# Reshaping a nanobody against a DinB family protein

The nanobody covers a patch of helices and loops on its target, a DinB family protein from Actinomycetota. Acidic side chains lie among aromatic and aliphatic ones on this surface.

Target sequence: MDRPRFVPMPLVGYPERIAAALWSLEDTRTRTLEGLDEVDPTWLDVVVPGSTNTIAGLLYHVAAIELDWLYSEILESDDYPSDIVALFPDDVRDDQGQLVRAAGEPVENHLGRLAVVRTHFLSRMREIDAGDFTRERSLESYDVTPEWVIHHLSQHEAEHRGQIGEIATRLGSS

Starting nanobody: QVQLQESGGGLVQPGGSLRLSCAASGTTFIIKRTGWYRQAPGKERELVASIRGYFRIFYAESVEGRFTISRDNVKNTLYLQMNSLKPEDTAMYYCRDVSSDSWGQGTQVTVSS

Predicted structure:
Amino acid sequence: MDRPRFVPMPLVGYPERIAAALWSLEDTRTRTLEGLDEVDPTWLDVVVPGSTNTIAGLLYHVAAIELDWLYSEILESDDYPSDIVALFPDDVRDDQGQLVRAAGEPVENHLGRLAVVRTHFLSRMREIDAGDFTRERSLESYDVTPEWVIHHLSQHEAEHRGQIGEIATRLGSS
Amino acid sequence: QVQLQESGGGLVQPGGSLRLSCAASGTTFIIKRTGWYRQAPGKERELVASIRGYFRIFYAESVEGRFTISRDNVKNTLYLQMNSLKPEDTAMYYCRDVSSDSWGQGTQVTVSS
């Protein structure tokens, strides 16, 4: 194998369109985790000048948002599993609207939260057939499809990965 | 059956602040899909801010950065902190629980110089 191959690797056991979308979600996560290999664990809770976010808070937020979008928009359900919700002892935002920092936790707790939510997400996506994947849900103020949600979650994580990378660069440059 | 009771409205000058409360009773469930709506005279009721699921919050563009929704799951109470109030924020404010399709009776907010 002399040349790199940049090709999608659809997940096994899903309808074709879902499998391709889930690959994009998983590829985004792979990039996030690769970036974290370069992060000193002592940086997780550091607030850099000009930012109110921390690496730890951004990881907590990514996991929490993935869980929320799975239930209301994809599963059309409010029956969140209590053992998974227990991994999120804080709201995602404080009473001033800022992301919580999830301070004082070791890196394995942040990675574990991401992994538990993703494993659950992928398991529940096996319940979604191709027709349902593109069926609009009518919510209070918008319409949305599961296909759009997976696209949004990939973008959302990639944007926060960029913020994590910015923080890490600033801390590593000193 | 969920019963909702708003409070905290009143008269305030432009630039002032108010904090609205919405107490839920009749069920002990944590408020998951709840929000604040408002209706100005001669206008339709509009969404101001909502909690969507456990972790997501939505704000209307007209209030983003000025209003903050929050909840106290122990007291089963939804809050709306309203800062930098403007005359166009004058309305009757209602809380709603989407799951039970329940509304409160409303609390009046009047912003006048």
């Amino acid at each position: 194998m002399d040349r790199p191959r940049f090709v999608p690797m659809p997940l096994v056991g899903y309808p074709e369109r879902i499998a391709a979308a889930l690959w994009s979600l998983e590829d985004t996560r792979t990039r996030t985790l690769e970036g974290l290999d370069e992060v000193d664990p002592t940086w997780l809770d550091v607030v850099v000048p000009g930012s109110t976010n921390t690496i730890a808070g951004l990881l907590y937020h990514v996991a929490a948002i993935e869980l929320d979008w799975l239930y209301s928009e994809i599963l059309e359900s409010d029956d969140y599993p209590s053992d998974i919700v227990a991994l999120f002892p804080d709201d995602v935002r404080d009473d001033q609207g800022q992301l919580v920092r999830a301070a004082g936790e070791p890196v394995e707790n942040h990675l574990g939260r991401l992994a538990v939510v993703r494993t659950h997400f992928l398991s529940r996506m096996r319940e979604i057939d191709a027709g349902d994947f593109t069926r609009e849900r009518s919510l209070e103020s918008y319409d949305v499809t599961p296909e759009w949600v997976i696209h949004h979650l990939s973008q959302h994580e990639a944007e926060h990965r960029g913020q994590i990378g910015e923080i890490a660069t600033r801390l590593g440059s000193s | 059956q969920v019963q909702l009771q708003e409070s905290g409205g009143g008269l305030v000058q432009p630039g002032g602040s108010l904090r609205l409360s919405c107490a839920a009773s009749g069920t002990t469930f944590i408020i998951k899909r709840t929000g604040w709506y408002r209706q100005a005279p001669g206008k339709e009721r509009e969404l101001v801010a909502s909690i969507r699921g456990y972790f997501r919050i939505f704000y209307a563009e007209s209030v983003e950065g000025r209003f903050t929704i929050s909840r106290d799951n122990v007291k089963n109470t939804l809050y709306l902190q309203m800062n930098s109030l403007k005359p166009e924020d004058t309305a009757m404010y209602y809380c709603r629980d989407v799951s039970s399709d329940s509304w409160g009776q409303g609390t009046q907010v009047t912003v006048s110089s």

All structures and binding effects here are computed rather than measured, with each design judged by how a model scores its interface. Each mutant is made from, and compared with, the best design so far, called the template. Substitutions are always in the binder, and numbering runs sequentially along each chain, not by an antibody scheme.

## Ile31Pro and Lys32Arg

Q: What do Ile31Pro and Lys32Arg do in CDR1?

A: Predicted affinity increases, and this mutant becomes the template. The starting nanobody cannot be placed reliably, whereas now Arg32 rests against target Asp78 and Pro31 grazes it. Proline may stiffen the loop, but neither substitution can be credited alone.

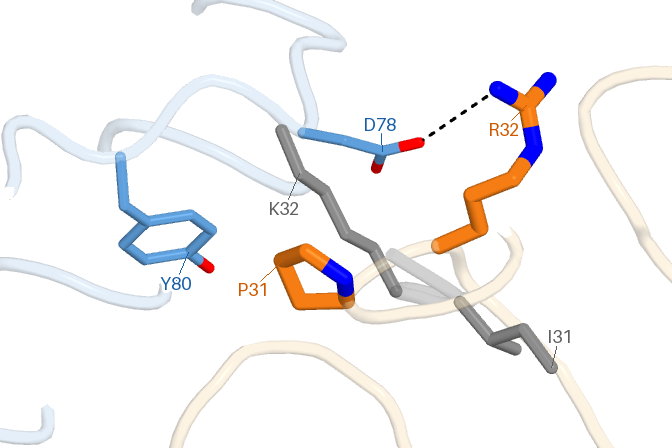
Ile31Pro and Lys32Arg near target Asp78 and Tyr80, with the old binder laid onto the new pose, old side chains gray, new ones orange and target residues blue. In every panel, a dashed line is a polar contact in that particular model; only those that persist from model to model count as bonds in the text.

## Tyr54Asp and Arg56Leu

Q: How does CDR2 respond to Tyr54Asp with Arg56Leu?

A: The mutant ranks far worse and has no dependable pose. In the template, Tyr54 lies against target Tyr80 and Val85, while Arg56 forms salt bridges with target Asp68 and Glu73. Adding a negative charge and removing a positive one probably suits this acidic surface poorly.

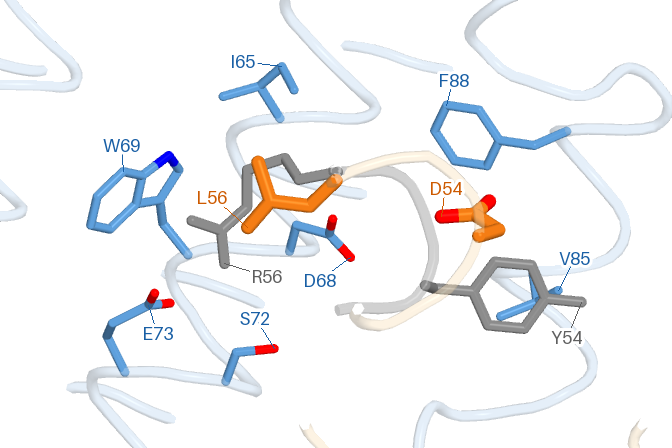
Tyr54Asp and Arg56Leu laid onto the earlier pose, near target Asp68, Glu73 and Val85.

## Tyr54Val

Q: What happens with Tyr54Val alone?

A: Predicted affinity decreases sharply. Besides its packing, Tyr54 makes backbone hydrogen bonds to target Asp68 and Tyr80, while the valine mutant cannot be docked with confidence. A short, β-branched side chain may fail to reach the hydrophobic patch or may distort the loop.

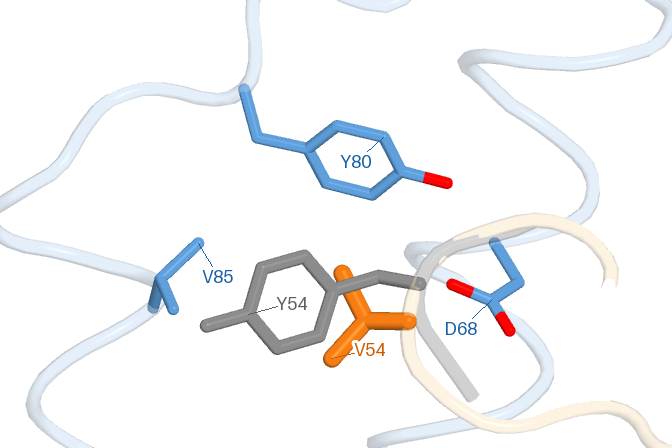
Tyr54Val beside target Asp68, Tyr80 and Val85.

## Arg33Asn

Q: Where does Arg33Asn, in CDR1, rank?

A: It ranks worse than the template. Arg33 leans on target Leu139, whereas asparagine only brushes target Glu140, probably for lack of reach. Binder Tyr37 and Arg56 gain contacts, but hydrogen bonds vanish between binder Ser50 and target Glu140 and between the binder's Tyr54 backbone and target Tyr80.

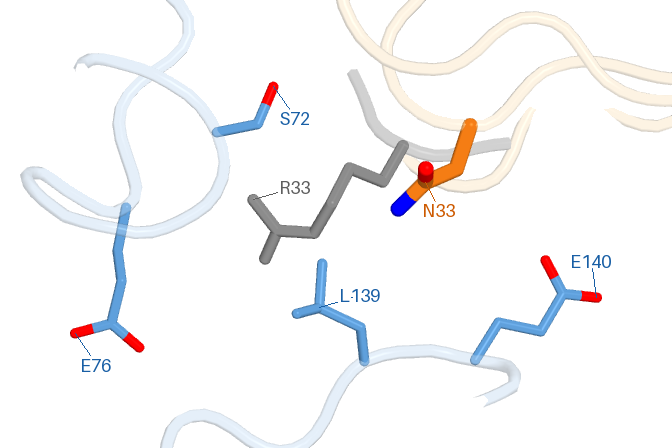
Arg33Asn with target Ser72, Leu139 and Glu140.

## Ser50His

Q: What follows when Ser50His puts a ring into CDR2?

A: The mutant is inferior by the score. Serine hydrogen-bonds to target Glu140, but histidine merely skims that residue and its neighbour Ser141. The pose shifts, perhaps to fit the ring. Binder Arg33 and Arg52 find salt bridges elsewhere, while Arg52 loses its packing on target Glu140 and its hydrogen bond to target Ser141.

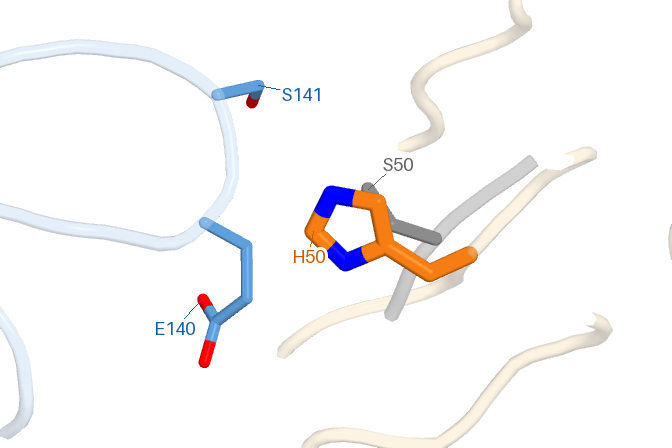
Ser50His next to target Glu140 and Ser141.

## Tyr54Leu and Phe55Tyr

Q: How do Tyr54Leu and Phe55Tyr fare together in CDR2?

A: They are expected to reduce affinity greatly, and no reliable pose emerges. The template's Phe55 nestles among target Ala64, Asp68, Phe88 and Val92. An added hydroxyl could be costly in this largely nonpolar spot, though this mutant cannot separate the two substitutions.

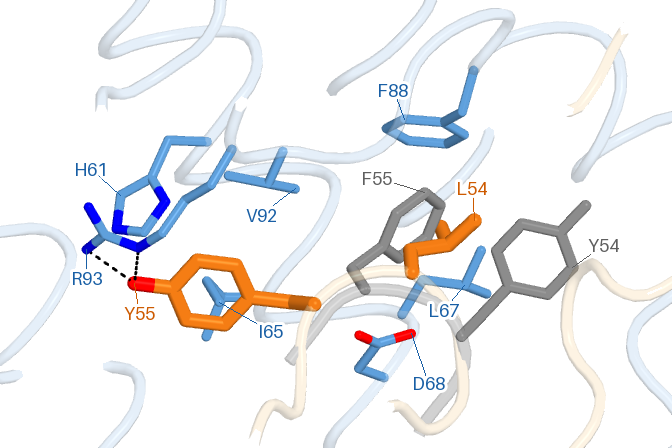
Tyr54Leu and Phe55Tyr with target Asp68, Phe88 and Val92.

## Phe29Lys and Arg32Met

Q: What if Phe29Lys and Arg32Met move a positive charge along CDR1?

A: The pair ranks better and is carried forward. Phe29 has no consistent partner, but Lys29 hydrogen-bonds to the backbone of target Asp78. Met32 sits against that aspartate as arginine does, and binder Arg33 gains a hydrogen bond to target Ser72. Lysine plausibly suits this acidic loop better than phenylalanine.

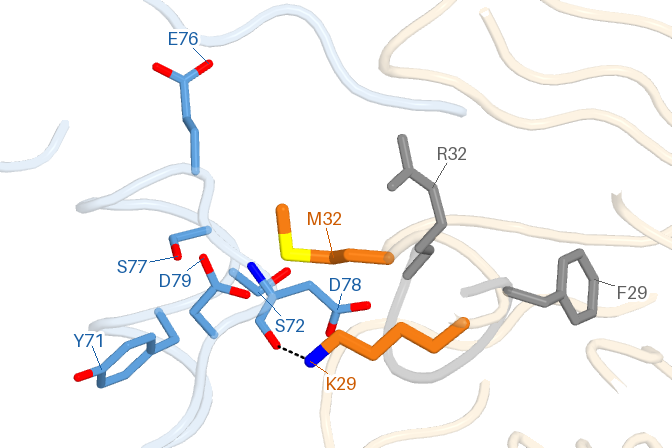
Phe29Lys and Arg32Met near target Ser72, Asp78 and Asp79.

## Tyr54Leu

Q: What does Tyr54Leu do with binder Phe55 left in place?

A: It is superior by the score, so Leu54 joins the template. Leucine keeps tyrosine's backbone hydrogen bonds to target Asp68 and Tyr80 and its packing against target Tyr80 and Val85, so the contacts do not explain the gain. Suspicion for the earlier pair's loss now falls on Phe55Tyr, although CDR1 has also changed.

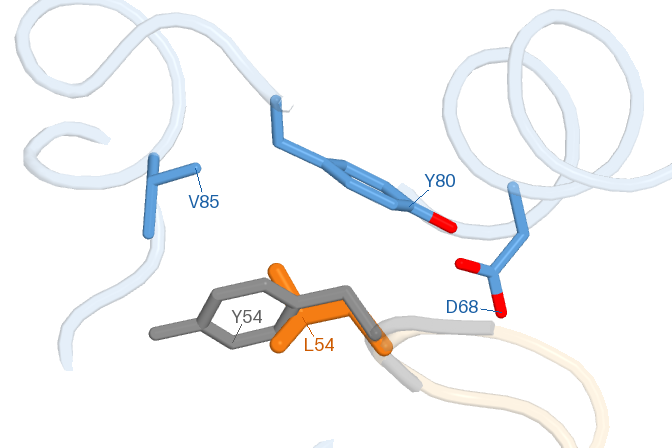
Tyr54Leu beside target Asp68, Tyr80 and Val85.

## Arg56Gly

Q: What comes of removing a CDR2 side chain through Arg56Gly?

A: Predicted affinity decreases steeply. Arg56 stretches across target Ile65, Asp68 and Trp69 and pairs its charge with target Asp68 and Glu73. Glycine hardly meets Asp68, and the binder adopts a different pose, suggesting that the arginine anchors it.

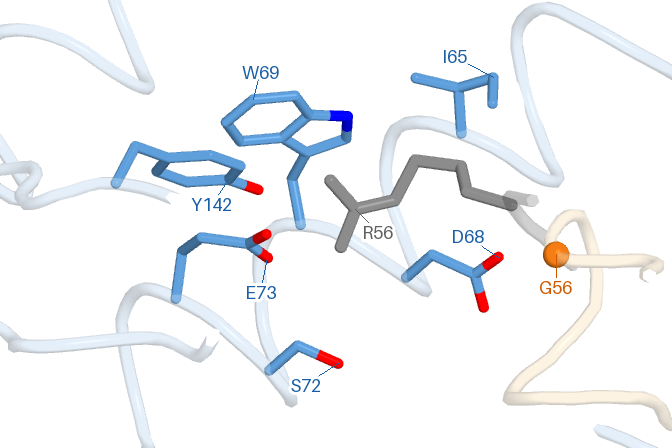
Arg56Gly with target Ile65, Asp68, Trp69 and Glu73.

## Lys29Gly

Q: How does Lys29Gly, in CDR1, compare with the template?

A: It ranks worse. Lysine lies against target Asp78 and hydrogen-bonds to its backbone, whereas glycine makes no lasting contact. The lysine side chain therefore seems useful, though glycine may also loosen the loop.

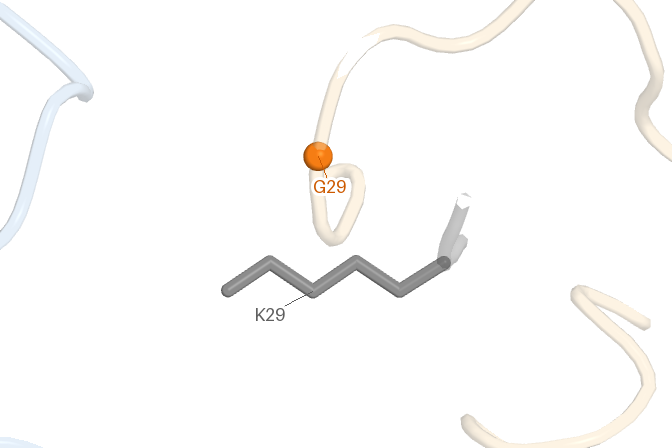
Lys29Gly, with the old binder laid onto the new pose and no target residue close enough to draw.

## Pro31Ile and Met32Lys

Q: What happens when Pro31Ile and Met32Lys restore the starting residues at these CDR1 positions?

A: Predicted affinity decreases. Ile31 loses proline's faint contact with target Asp78, while Lys32 still meets target Asp78 and Tyr80. Binder Lys29 trades its hydrogen bond to target Asp78 for a salt bridge with target Asp79. Binder Arg33 gains packing but loses its polar bonds to target Ser72 and Glu73, which may contribute to the decline.

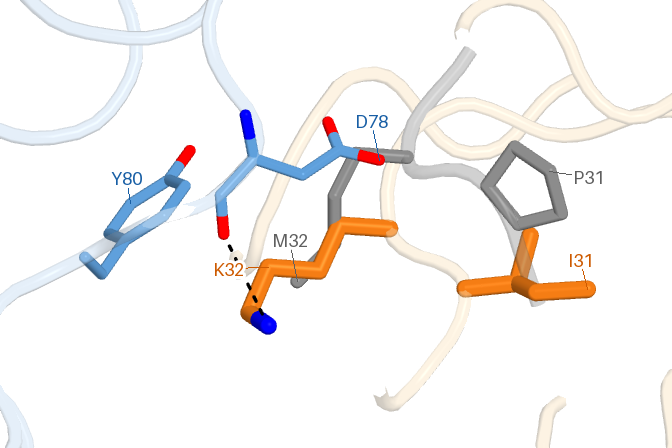
Pro31Ile and Met32Lys near target Asp78 and Tyr80.

## Met32Ser and Arg96Ala

Q: What is the effect of Met32Ser in CDR1 with Arg96Ala in CDR3?

A: They are expected to enhance affinity, and both enter the template. Ser32 gives up methionine's packing but keeps the backbone hydrogen bond to target Asp78 and adds one from its hydroxyl, a good partner for a carboxylate. Ala96 drops arginine's marginal contact with target Glu140. Binder Arg56 gains a hydrogen bond to the backbone of target Asp68, while binder Leu54 loses its bond to target Tyr80. Either substitution could carry the gain.

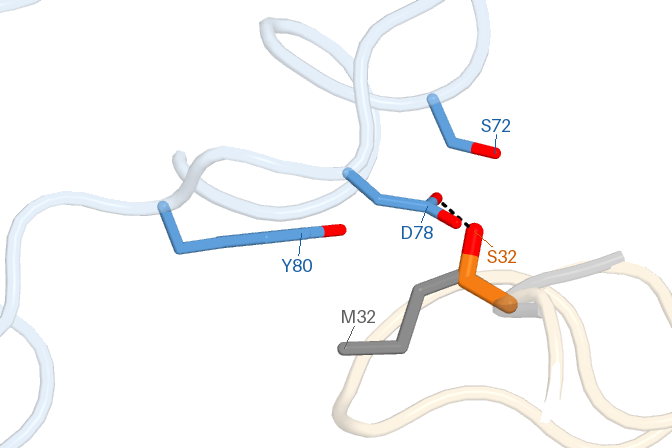
Met32Ser with target Ser72, Asp78 and Tyr80.

## Arg33Phe and Arg56Leu

Q: How do the hydrophobic substitutions Arg33Phe and Arg56Leu perform?

A: The mutant is far inferior by the score, with no trustworthy pose. In this template, Arg33 forms salt bridges with target Glu73 and Glu140 and hydrogen-bonds to target Ser72 and Tyr142. Nonpolar side chains can replace neither these bonds nor the salt bridges of binder Arg56, a likely reason for the loss.

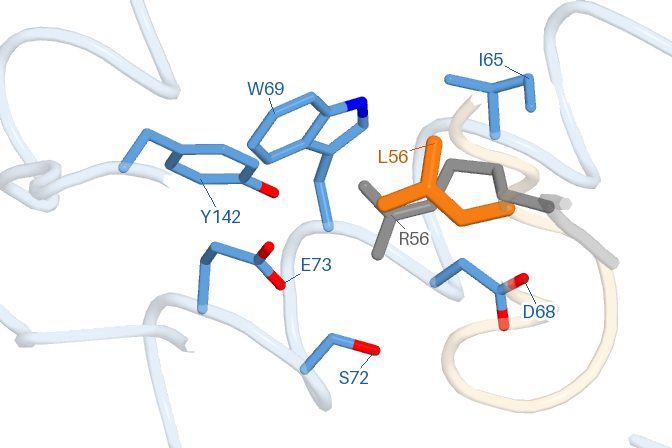
Arg56Leu near target Asp68, Trp69 and Glu73.

## Gly53Ile and Phe55Leu

Q: What do Gly53Ile and Phe55Leu bring to CDR2?

A: They bring a large decrease in predicted affinity, and the binder's placement becomes uncertain. Gly53 lightly touches target Asp68, Ser72 and Tyr80, where isoleucine may not fit. Leucine may also underfill the space of the Phe55 ring beside target Phe88 and Val92. Either or both could be responsible.

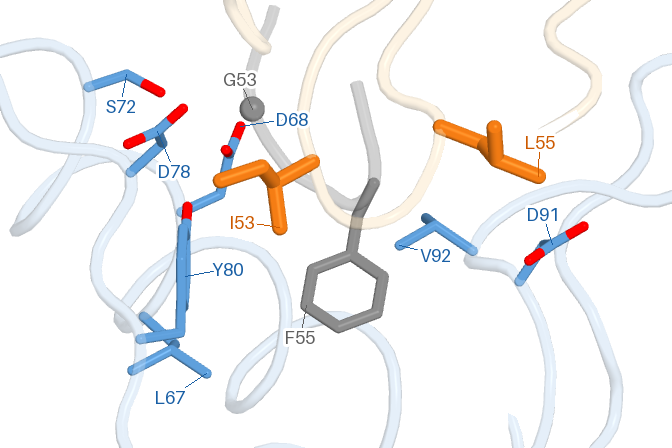
Gly53Ile and Phe55Leu among target Asp68, Ser72, Tyr80 and Val92.

## Arg33Lys and Arg56Tyr

Q: What about the polar replacements Arg33Lys and Arg56Tyr?

A: This mutant ranks far worse and lacks a convincing pose. Both template arginines pair with target Glu73. Lysine keeps the charge but not arginine's broad hydrogen-bonding group, and tyrosine cannot form salt bridges. The polar network probably unravels, though each substitution's share is unknown.

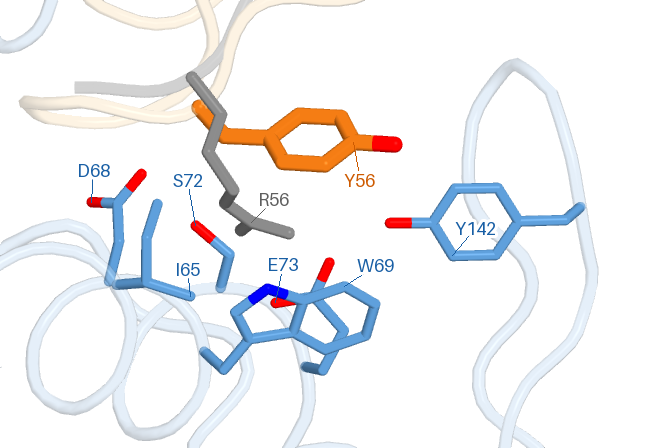
Arg56Tyr near target Asp68, Trp69 and Glu73.

## Ser32Asn and Leu54Trp

Q: How do the larger side chains of Ser32Asn and Leu54Trp fare?

A: They are expected to reduce affinity. Asn32 keeps the hydrogen bonds to target Asp78 and adds packing there. Trp54 still lies against target Tyr80 and Val85 and regains the backbone bond to the former, while binder Ser50 and Arg52 gain hydrogen bonds too. These richer contacts leave the decline unexplained.

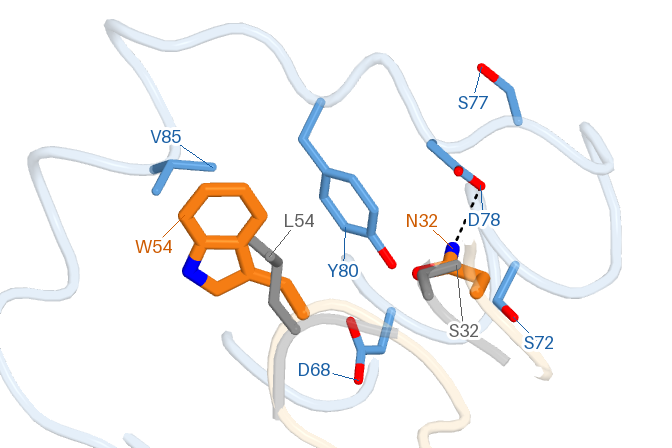
Ser32Asn and Leu54Trp with target Asp78, Tyr80 and Val85.

## Arg52Lys and Val98Gly

Q: Where does Arg52Lys in CDR2, with Val98Gly in CDR3, leave the design?

A: It is inferior by the score. Like arginine, Lys52 forms a salt bridge with target Glu140, hydrogen-bonds to target Ser141 and rests on target Tyr142. Gly98 loses most of valine's contact with target Glu140, and binder Arg56 loses its bond to the backbone of target Asp68. Those losses may matter, but neither substitution is tested alone.

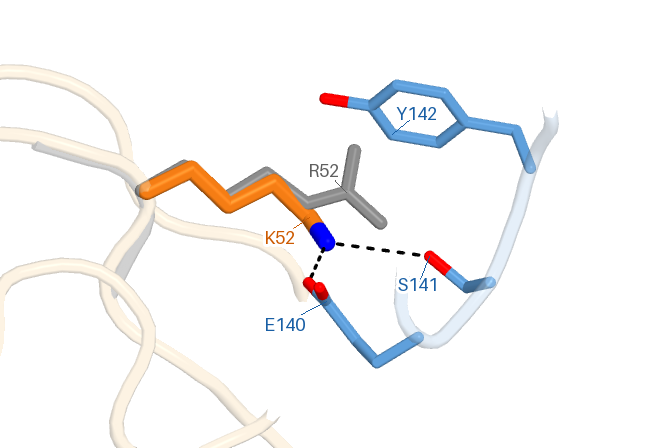
Arg52Lys beside target Glu140, Ser141 and Tyr142.

## What this target wants from a binder

The best design is the template produced by Met32Ser and Arg96Ala. It ranks far better than the start, has a confidently predicted interface, and carries Phe29Lys, Ile31Pro, Lys32Ser, Tyr54Leu and Arg96Ala.

Final sequence: QVQLQESGGGLVQPGGSLRLSCAASGTTKIPSRTGWYRQAPGKERELVASIRGLFRIFYAESVEGRFTISRDNVKNTLYLQMNSLKPEDTAMYYCADVSSDSWGQGTQVTVSS

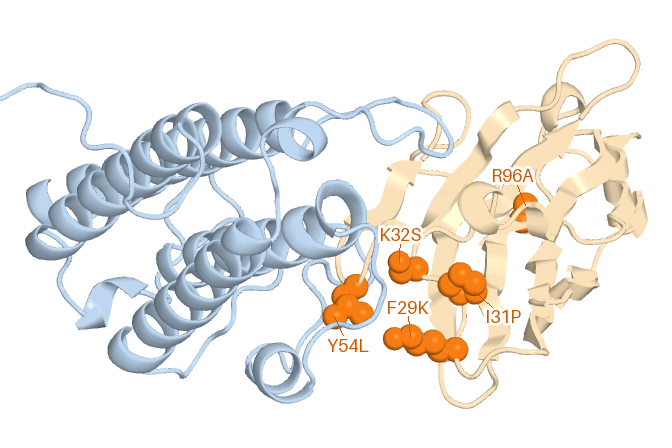
The final complex, with the target pale blue, the binder pale orange and side chains that differ from the start as orange spheres.

The predictions favor a binder anchored by CDR2, whose backbone at positions 54 to 56 hydrogen-bonds to target Asp68. They prefer binder Leu54 against target Tyr80 and Val85, binder Phe55 against target Ala64, Phe88 and Val92, and binder Arg56 bridging target Asp68 and Glu73.

Around that core, they favor long, positive side chains, with binder Arg33 and Arg52 reaching target Glu140 and binder Val98 packing alongside. At target Asp78, they favor hydrogen-bond donors such as binder Lys29 and Ser32.

The predictions argue against shortening binder Lys29, Arg33 or Arg56, and against histidine at binder position 50 or valine at 54. Changing binder Gly53 or Phe55, or adding negative charge to CDR2, also looks risky, although that evidence comes only from paired substitutions.